Engineer: The target is the Pseudomonas phage tail assembly chaperone protein, TAC: MSKTDHGTVDVEVGTELYTLTFNLKAVKRIEKMFGGILPAMHEVQKFSLQAVTQVIIAGAGLALKPSAMEELEEEIYRQGIISVTPPLIEYLGALLNPAAKTAEQQEAAAAADATNPKPKK

The starting minibinder is: MSLFELFFRLLELLARLLRAIARGDDEETVEEILEEYEDALERYIRRADEEDDEEGKEFGATARHGFDMARDVYRRLRRARRRRQ

The two are predicted to dock like this:
Amino acid sequence: MSKTDHGTVDVEVGTELYTLTFNLKAVKRIEKMFGGILPAMHEVQKFSLQAVTQVIIAGAGLALKPSAMEELEEEIYRQGIISVTPPLIEYLGALLNPAAKTAEQQEAAAAADATNPKPKK
Amino acid sequence: MSLFELFFRLLELLARLLRAIARGDDEETVEEILEEYEDALERYIRRADEEDDEEGKEFGATARHGFDMARDVYRRLRRARRRRQ
């Protein structure tokens, strides 16, 4: 998944690329669907197919008829829920913390430290 | 680390873990991330309890559930892989 300095997260489902935006409209759509960003994060961490589908719809600002929503949901199921979950976690996390670049920089530093673990016993 | 910092570290570790599992990374890579997640999770839960932070306690339960599910998926894939070799 590509990371952007322009405030988007891309999620690939099938052959389509859905661009999730960091703006107030996306936040309000997620709040309407889930009651908050943190509740949405909870559902995504439980690997709810409906929740991951709804976050993509809300973040991309899609206006889908019910049948199109079901088609998207089914495609995510066929592709595997795990395949779309990492970018959604990153997206929701960044919505909770406007300094998402700082968190990413800290992750890179932590990954560098993890390449040199100390053995125990 | 603060509860705030541990929260985002858990999110980063989960995303890393799921990517590593999906890519089919080697066992050493995945298991190292699992260990880091479990360590961070234990610290998060302890800190949320010390602060009596109800929202933090709820997230800790969710993060534990997510870890267990991801670990179970990985172990099933690892078992299948070992049977084919």
């Amino acid at each position: 998944m590509s990371k952007t300095d322009h405030g988007t997260v891309d999620v690939e489902v099938g052959t389509e690329l859905y661009t999730l935006t960091f703006n107030l409209k996306a936040v309000k759509r997620i709040e309407k669907m889930f009651g908050g960003i943190l509740p949405a994060m909870h559902e995504v961490q439980k690997f709810s197919l409906q929740a991951v589908t709804q976050v993509i719809i809300a973040g991309a600002g899609l206006a889908l008829k019910p049948s199109a929503m079901e088609e998207l949901e089914e495609e995510i199921y066929r592709q595997g829920i795990i395949s779309v979950t990492p970018p959604l976690i990153e997206y929701l996390g960044a919505l909770l913390n406007p300094a998402a670049k700082t968190a990413e920089q800290q992750e890179a530093a932590a990954a560098a430290d993890a390449t040199n673990p100390k053995p125990k016993k | 680390m603060s509860l705030f910092e541990l929260f985002f570290r858990l999110l980063e570790l989960l995303a890393r873990l799921l990517r590593a599992i999906a890519r089919g990374d080697d066992e050493e890579t995945v298991e190292e991330i699992l260990e880091e997640y479990e360590d961070a999770l234990e610290r998060y839960i302890r800190r949320a309890d010390e602060e009596d932070d109800e929202e933090g306690k709820e997230f800790g339960a969710t993060a534990r559930h997510g870890f267990d599910m991801a670990r179970d998926v990985y172990r099933r894939l690892r078992r299948a892989r070992r049977r084919r070799q």

Analyst: All structures and binding changes here are computed predictions, not measurements.

Engineer: Binder E55, in helix 3, rests against target L38. Which direction does affinity move with E55->L?

Analyst: Sharply downward, the prediction says. No reliable bound arrangement emerges, so there are no new contacts to read. Leucine looks a natural partner for L38, and the cause of the loss is unclear.

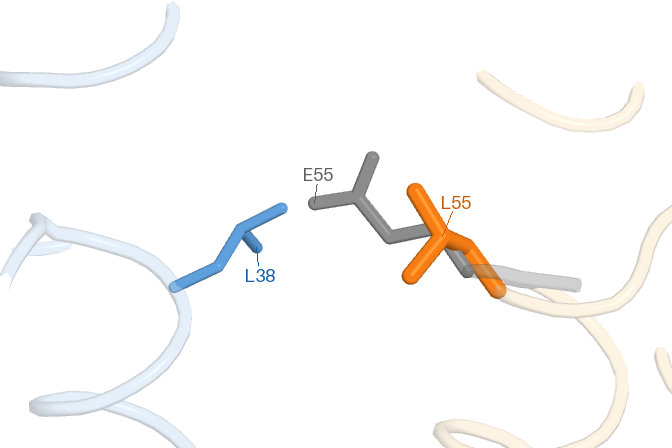
Binder change E55->L beside target L38, with the old side chain gray, the new one orange and target residues blue. The close-ups each come from a single predicted structure, whose polar contacts are dashed; the text follows the consensus of the predictions, so the two can differ.

Engineer: In helix 3, binder F59 lies against target H42 and Q45, and binder H65 against target K46. With F59->Q and H65->D, would binding get stronger?

Analyst: No, it is predicted to weaken. Q59 only grazes target L38, and D65 hardly reaches K46. Binder A70 settles against target F47, while binder F7 loses target L96. Removing two rings probably costs packing, though neither change is isolated.

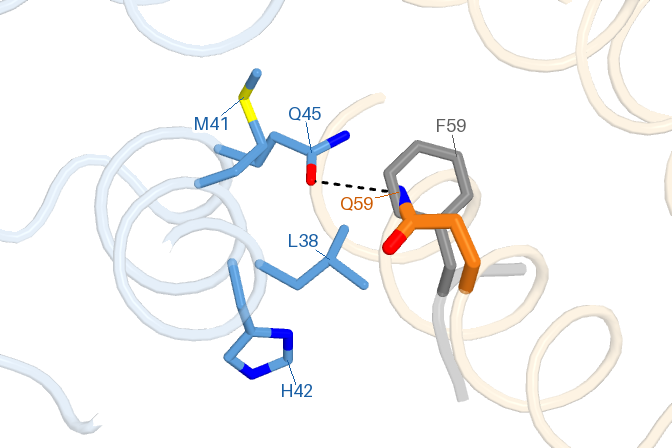
Binder change F59->Q with target L38, M41, H42 and Q45.

Engineer: Binder T62, in helix 3, hydrogen-bonds to target H42 and contacts both it and Q45. Does the T62->A variant bind more tightly or more loosely?

Analyst: Far more loosely in the prediction, with no dependable placement. Alanine lacks threonine's hydroxyl and branch, which suggests that the hydrogen bond or the close fit matters.

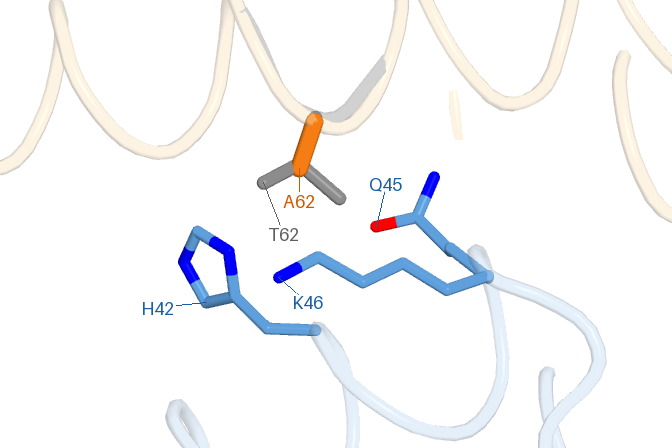
Binder change T62->A, overlaid on the earlier design's pose, with target H42, Q45 and K46.

Engineer: Binder R19, in helix 1, touches target P86 and forms a salt bridge with target E90; binder H65 meets target K46. How do R19->Y and H65->N affect the bound state?

Analyst: The modelled bound state is greatly destabilised, and its geometry is uncertain. Tyrosine cannot supply the positive charge opposite E90, a plausible cost, but H65->N may contribute.

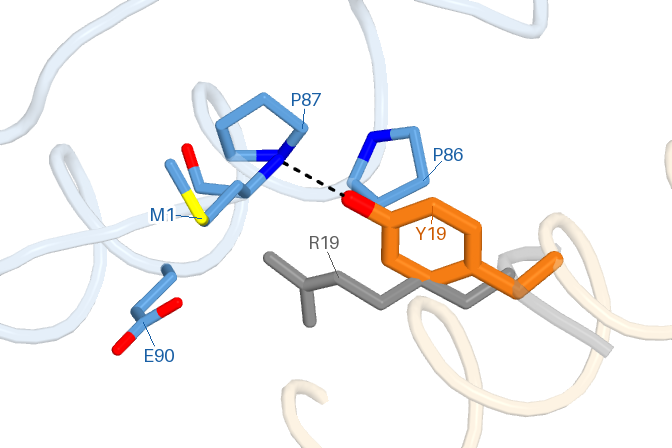
Binder change R19->Y with target M1, P86, P87 and E90.

Engineer: On helix 3, binder E55 and E58 contact target L38 and H42 respectively. Are E55->R and E58->Q together likely to harm binding?

Analyst: Yes, severe harm is predicted, and the binder finds no clear seat. Removing two negative charges and adding a positive one might upset the local electrostatics.

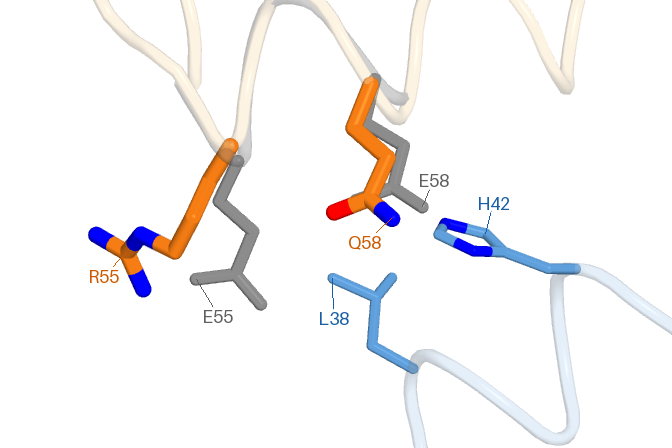
Binder changes E55->R and E58->Q with target L38 and H42.

Engineer: Binder M69, in helix 3, leans on target F47. Does M69->K weaken or strengthen the association?

Analyst: It strengthens the predicted association, so K69 enters the working design. Lysine still lies against F47. Its carbon chain probably preserves the packing while its charged tip suits water, though the contacts alone don't explain the gain.

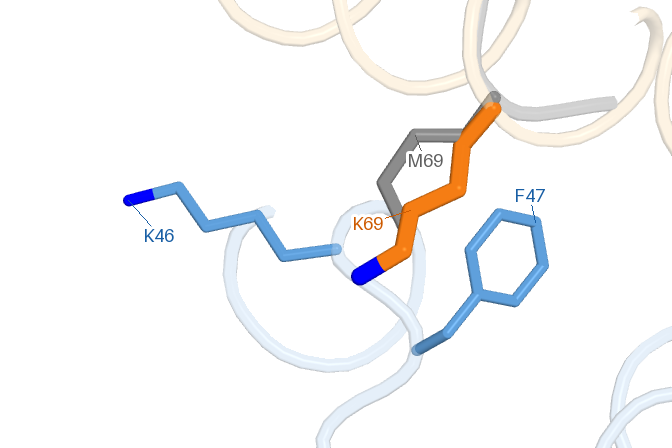
Binder change M69->K with target K46 and F47.

Engineer: Binder L11, in helix 1, sits against target M41 and I89. Which way does affinity move with L11->K?

Analyst: Predicted affinity falls steeply, leaving no trustworthy complex. Lysine here would probably bury a charge between two hydrophobic side chains, with nothing to compensate for its lost water.

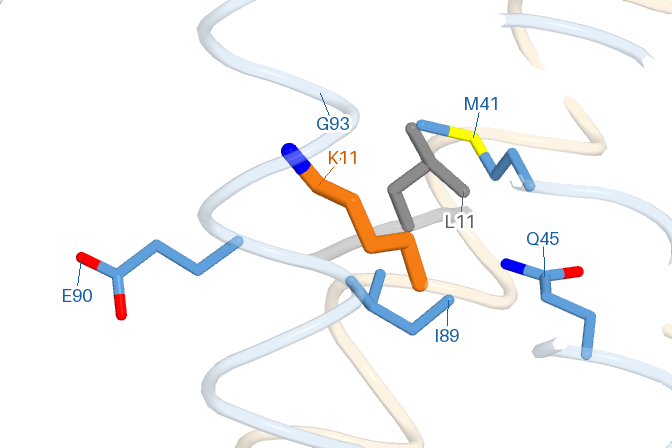
Binder change L11->K with target M41, Q45, I89, E90 and G93.

Engineer: Binder A70, in helix 3, just brushes target F47. If the binder carried A70->S, would binding get stronger?

Analyst: No, it is expected to weaken greatly. Serine makes the same faint contact, so the contacts offer no explanation. Its lower preference for helices may play a part.

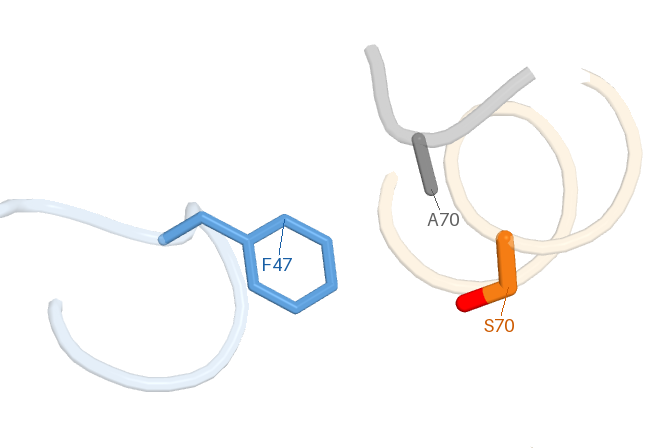
Binder change A70->S beside target F47.

Engineer: Binder L18, in helix 1, nestles among target F47, I82, T85 and P86, while binder E58 touches target H42. With L18->A and E58->Q, is binding tighter or looser than in the working design?

Analyst: Much looser, as computed, with no settled binding position. Alanine would leave a largely hydrophobic pocket underfilled. That is a plausible cause, but the share of E58->Q is unknown.

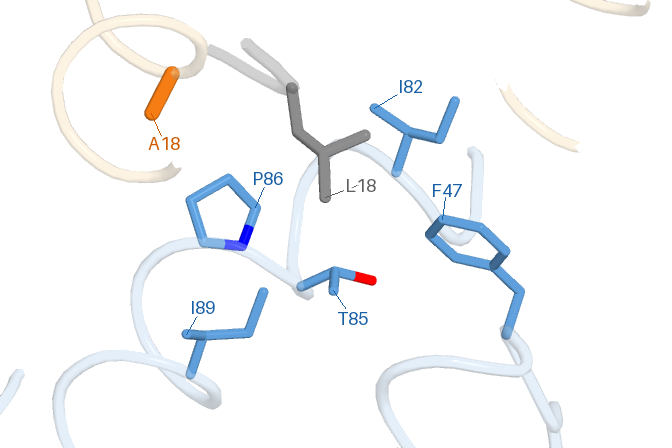
Binder change L18->A, overlaid on the earlier design's pose, with target F47, I82, T85, P86 and I89.

Engineer: Binder F4, early in helix 1, skims target N97, and binder R19 meets target P86 and E90. What do F4->L and R19->F do to the bound state?

Analyst: They strongly destabilise it in the prediction, and no new contacts can be trusted. Both aromatic replacements of R19 give up the salt bridge, which hints that it matters, although each comes with another change.

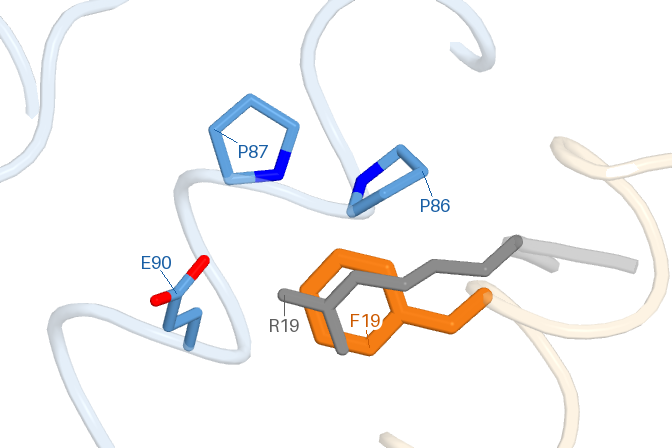
Binder change R19->F with target P86, P87 and E90.

Engineer: Binder A63, in helix 3, has only slight contact with target Q45. Is A63->L likely to be harmful?

Analyst: Yes, predicted binding suffers badly, and the binder cannot be placed reliably. Leucine may crowd the interface or the binder's own helices; slight contact need not mean spare room.

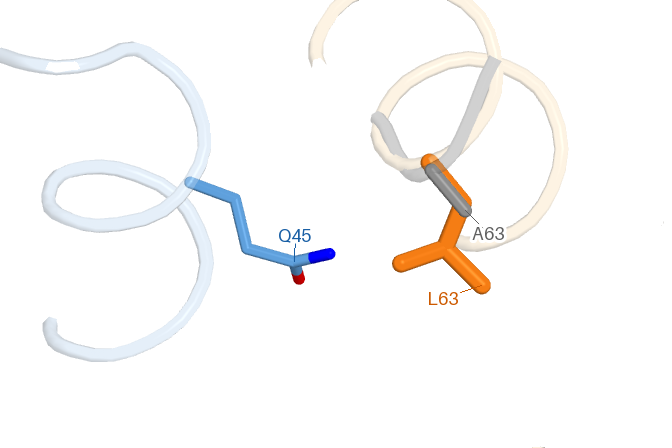
Binder change A63->L, overlaid on the earlier design's pose, beside target Q45.

Engineer: Binder L18 contacts target F47, I82, T85 and P86, and binder F59 contacts target H42 and Q45. Do L18->W and F59->H weaken or strengthen the association?

Analyst: They weaken the modelled association greatly, with no convincing arrangement. Tryptophan may overfill leucine's pocket, while histidine offers a smaller, more polar ring than phenylalanine. Either could be responsible.

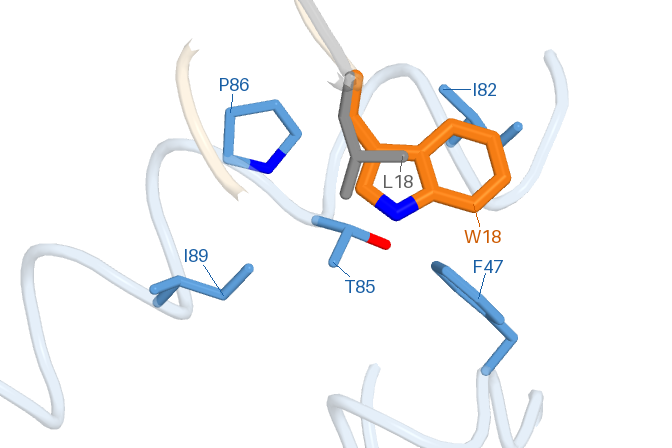
Binder change L18->W, overlaid on the earlier design's pose, with target F47, I82, T85, P86 and I89.

Engineer: Binder E58 rests on target H42, while binder T62 hydrogen-bonds to that histidine and touches target Q45. Where does affinity go with E58->K and T62->A?

Analyst: Far down, by prediction, and the complex is unresolved. T62->A was very costly alone, so this says little about the charge reversal at position 58.

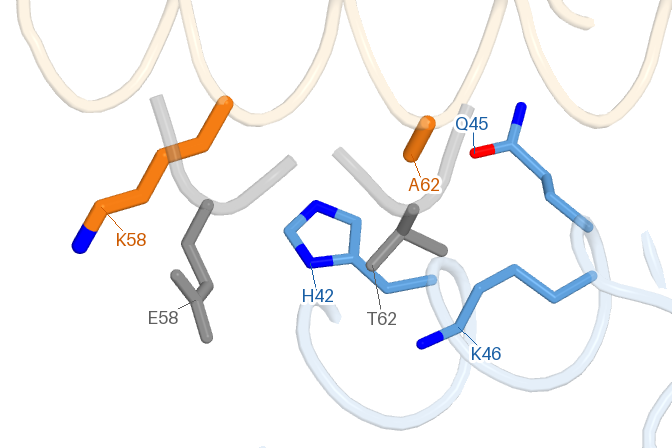
Binder changes E58->K and T62->A with target H42, Q45 and K46.

Engineer: Binder F4 hardly reaches target N97, and binder E58 lies against target H42. Would F4->R with E58->A make binding stronger?

Analyst: Yes, stronger binding is predicted, and both join K69 in the working design. R4 hydrogen-bonds to N97, while A58 only grazes H42. Arginine's long reach and hydrogen-bond donors plausibly suit asparagine, but the credit belongs to the pair.

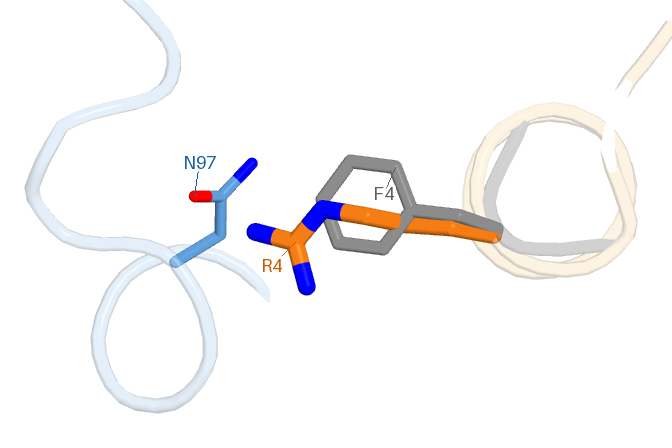
Binder change F4->R beside target N97.

Engineer: Binder A15, in helix 1, touches target P86, and binder T62 engages target H42 and Q45. Does the variant with A15->V and T62->A bind more tightly or more loosely?

Analyst: Far more loosely, as modelled. V15 reaches target P86, I89 and E90. A62 touches target H42 and K46 but makes no hydrogen bond, a loss that probably outweighs valine's added packing.

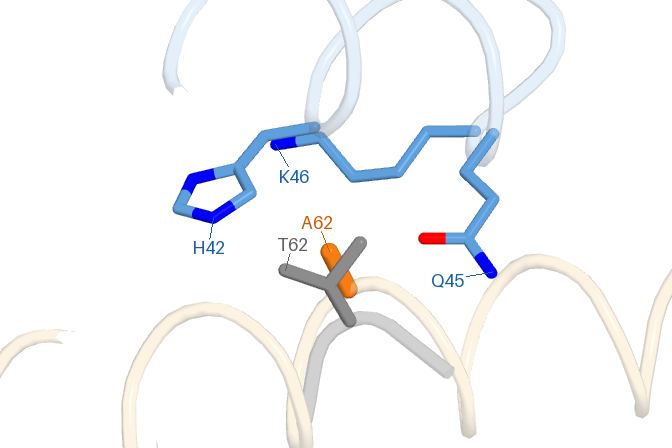
Binder change T62->A with target H42, Q45 and K46.

Engineer: Binder L14, in helix 1, contacts target Q45 and I89. How is the bound state affected by L14->M together with T62->A, at the threonine bonded to target H42?

Analyst: The computed bound state is destabilised. M14 keeps I89 but loses Q45, A62 meets target H42 and K46, and binder A70 gains packing against target F47. The missing hydrogen bond is again the likely cost.

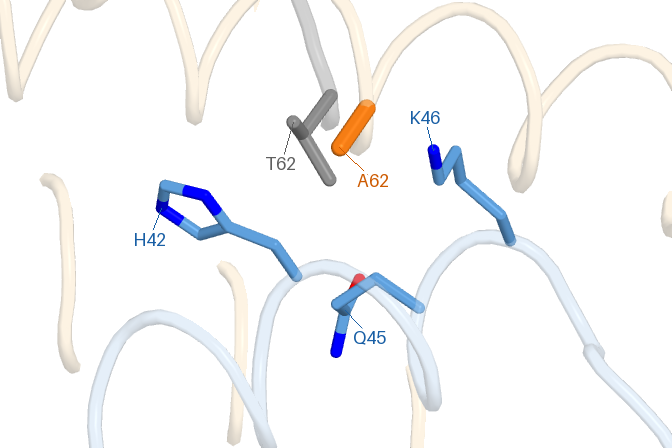
Binder change T62->A near target H42, Q45 and K46.

Engineer: Binder H65 lies against target K46. Is H65->E likely to harm binding?

Analyst: No, it is predicted to be about neutral, and the working design keeps H65. Glutamate maintains the K46 contact, and binder K69 gains a hydrogen bond to that residue's backbone. No salt bridge appears, which may be why the opposite charge brings no clear benefit.

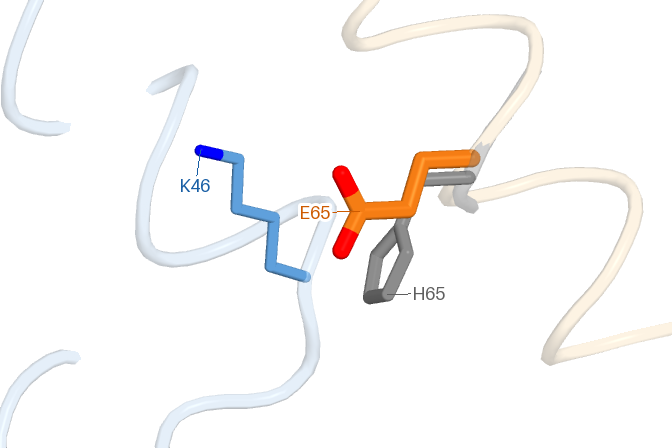
Binder change H65->E beside target K46.

Engineer: Binder L14 touches target Q45 and I89, and binder A15 touches target P86. Do L14->M and A15->V together weaken or strengthen the association?

Analyst: They strengthen it in the prediction, and both are kept. M14 rests on I89, V15 spans target P86, I89 and E90, and binder T62 loses its Q45 contact. Valine's broader packing may help, though neither change is tested alone. Each lost when paired with T62->A, which further implicates removing the threonine.

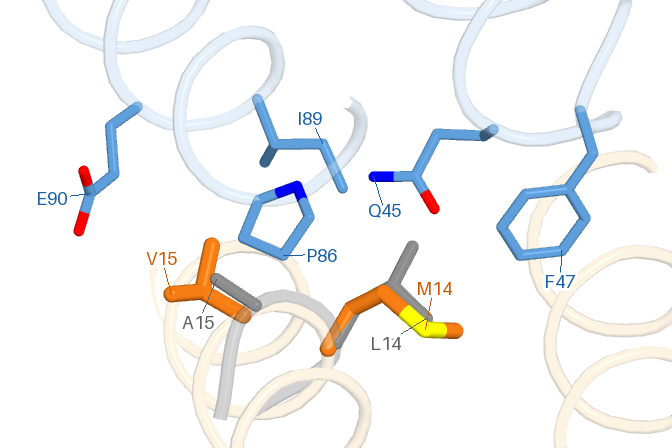
Binder changes L14->M and A15->V with target Q45, F47, P86, I89 and E90.

Engineer: Which design is best overall?

Analyst: The one carrying F4->R, L14->M, A15->V, E58->A and M69->K, predicted to bind far better than the start, with a confidently modelled interface: MSLRELFFRLLELMVRLLRAIARGDDEETVEEILEEYEDALERYIRRADEEDDEEGKAFGATARHGFDKARDVYRRLRRARRRRQ

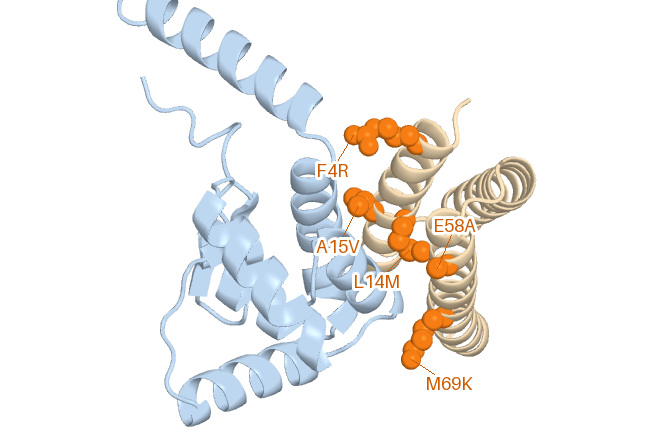
The whole final complex, with the target pale blue, the binder pale orange and side chains that differ from the start as orange spheres.

Engineer: What does this target want from a binder?

Analyst: The predictions favor a hydrophobic face on helix 1. Binder F7 and F8 cover target L38, G93, L96 and N97; binder L11, M14 and V15 gather around target I89; and binder L18 fits among target F47, I82, T85 and P86. Arginines flank that face, with R4 hydrogen-bonding to target N97 and R19 pairing with target E90.

On helix 3, they favor threonine at 62 for its bond to target H42, phenylalanine at 59 against target H42 and Q45, glutamate at 55 beside target L38, and lysine at 69 along target F47. Binder V73 covers target I82, and position 65 accepts histidine or glutamate.

They disfavor lysine at binder position 11, leucine at 55 or 63, alanine at 62 and serine at 70. Less certainly, because the evidence comes from paired changes, they also argue against resizing L18, making F59 polar or exchanging R19 for an aromatic residue.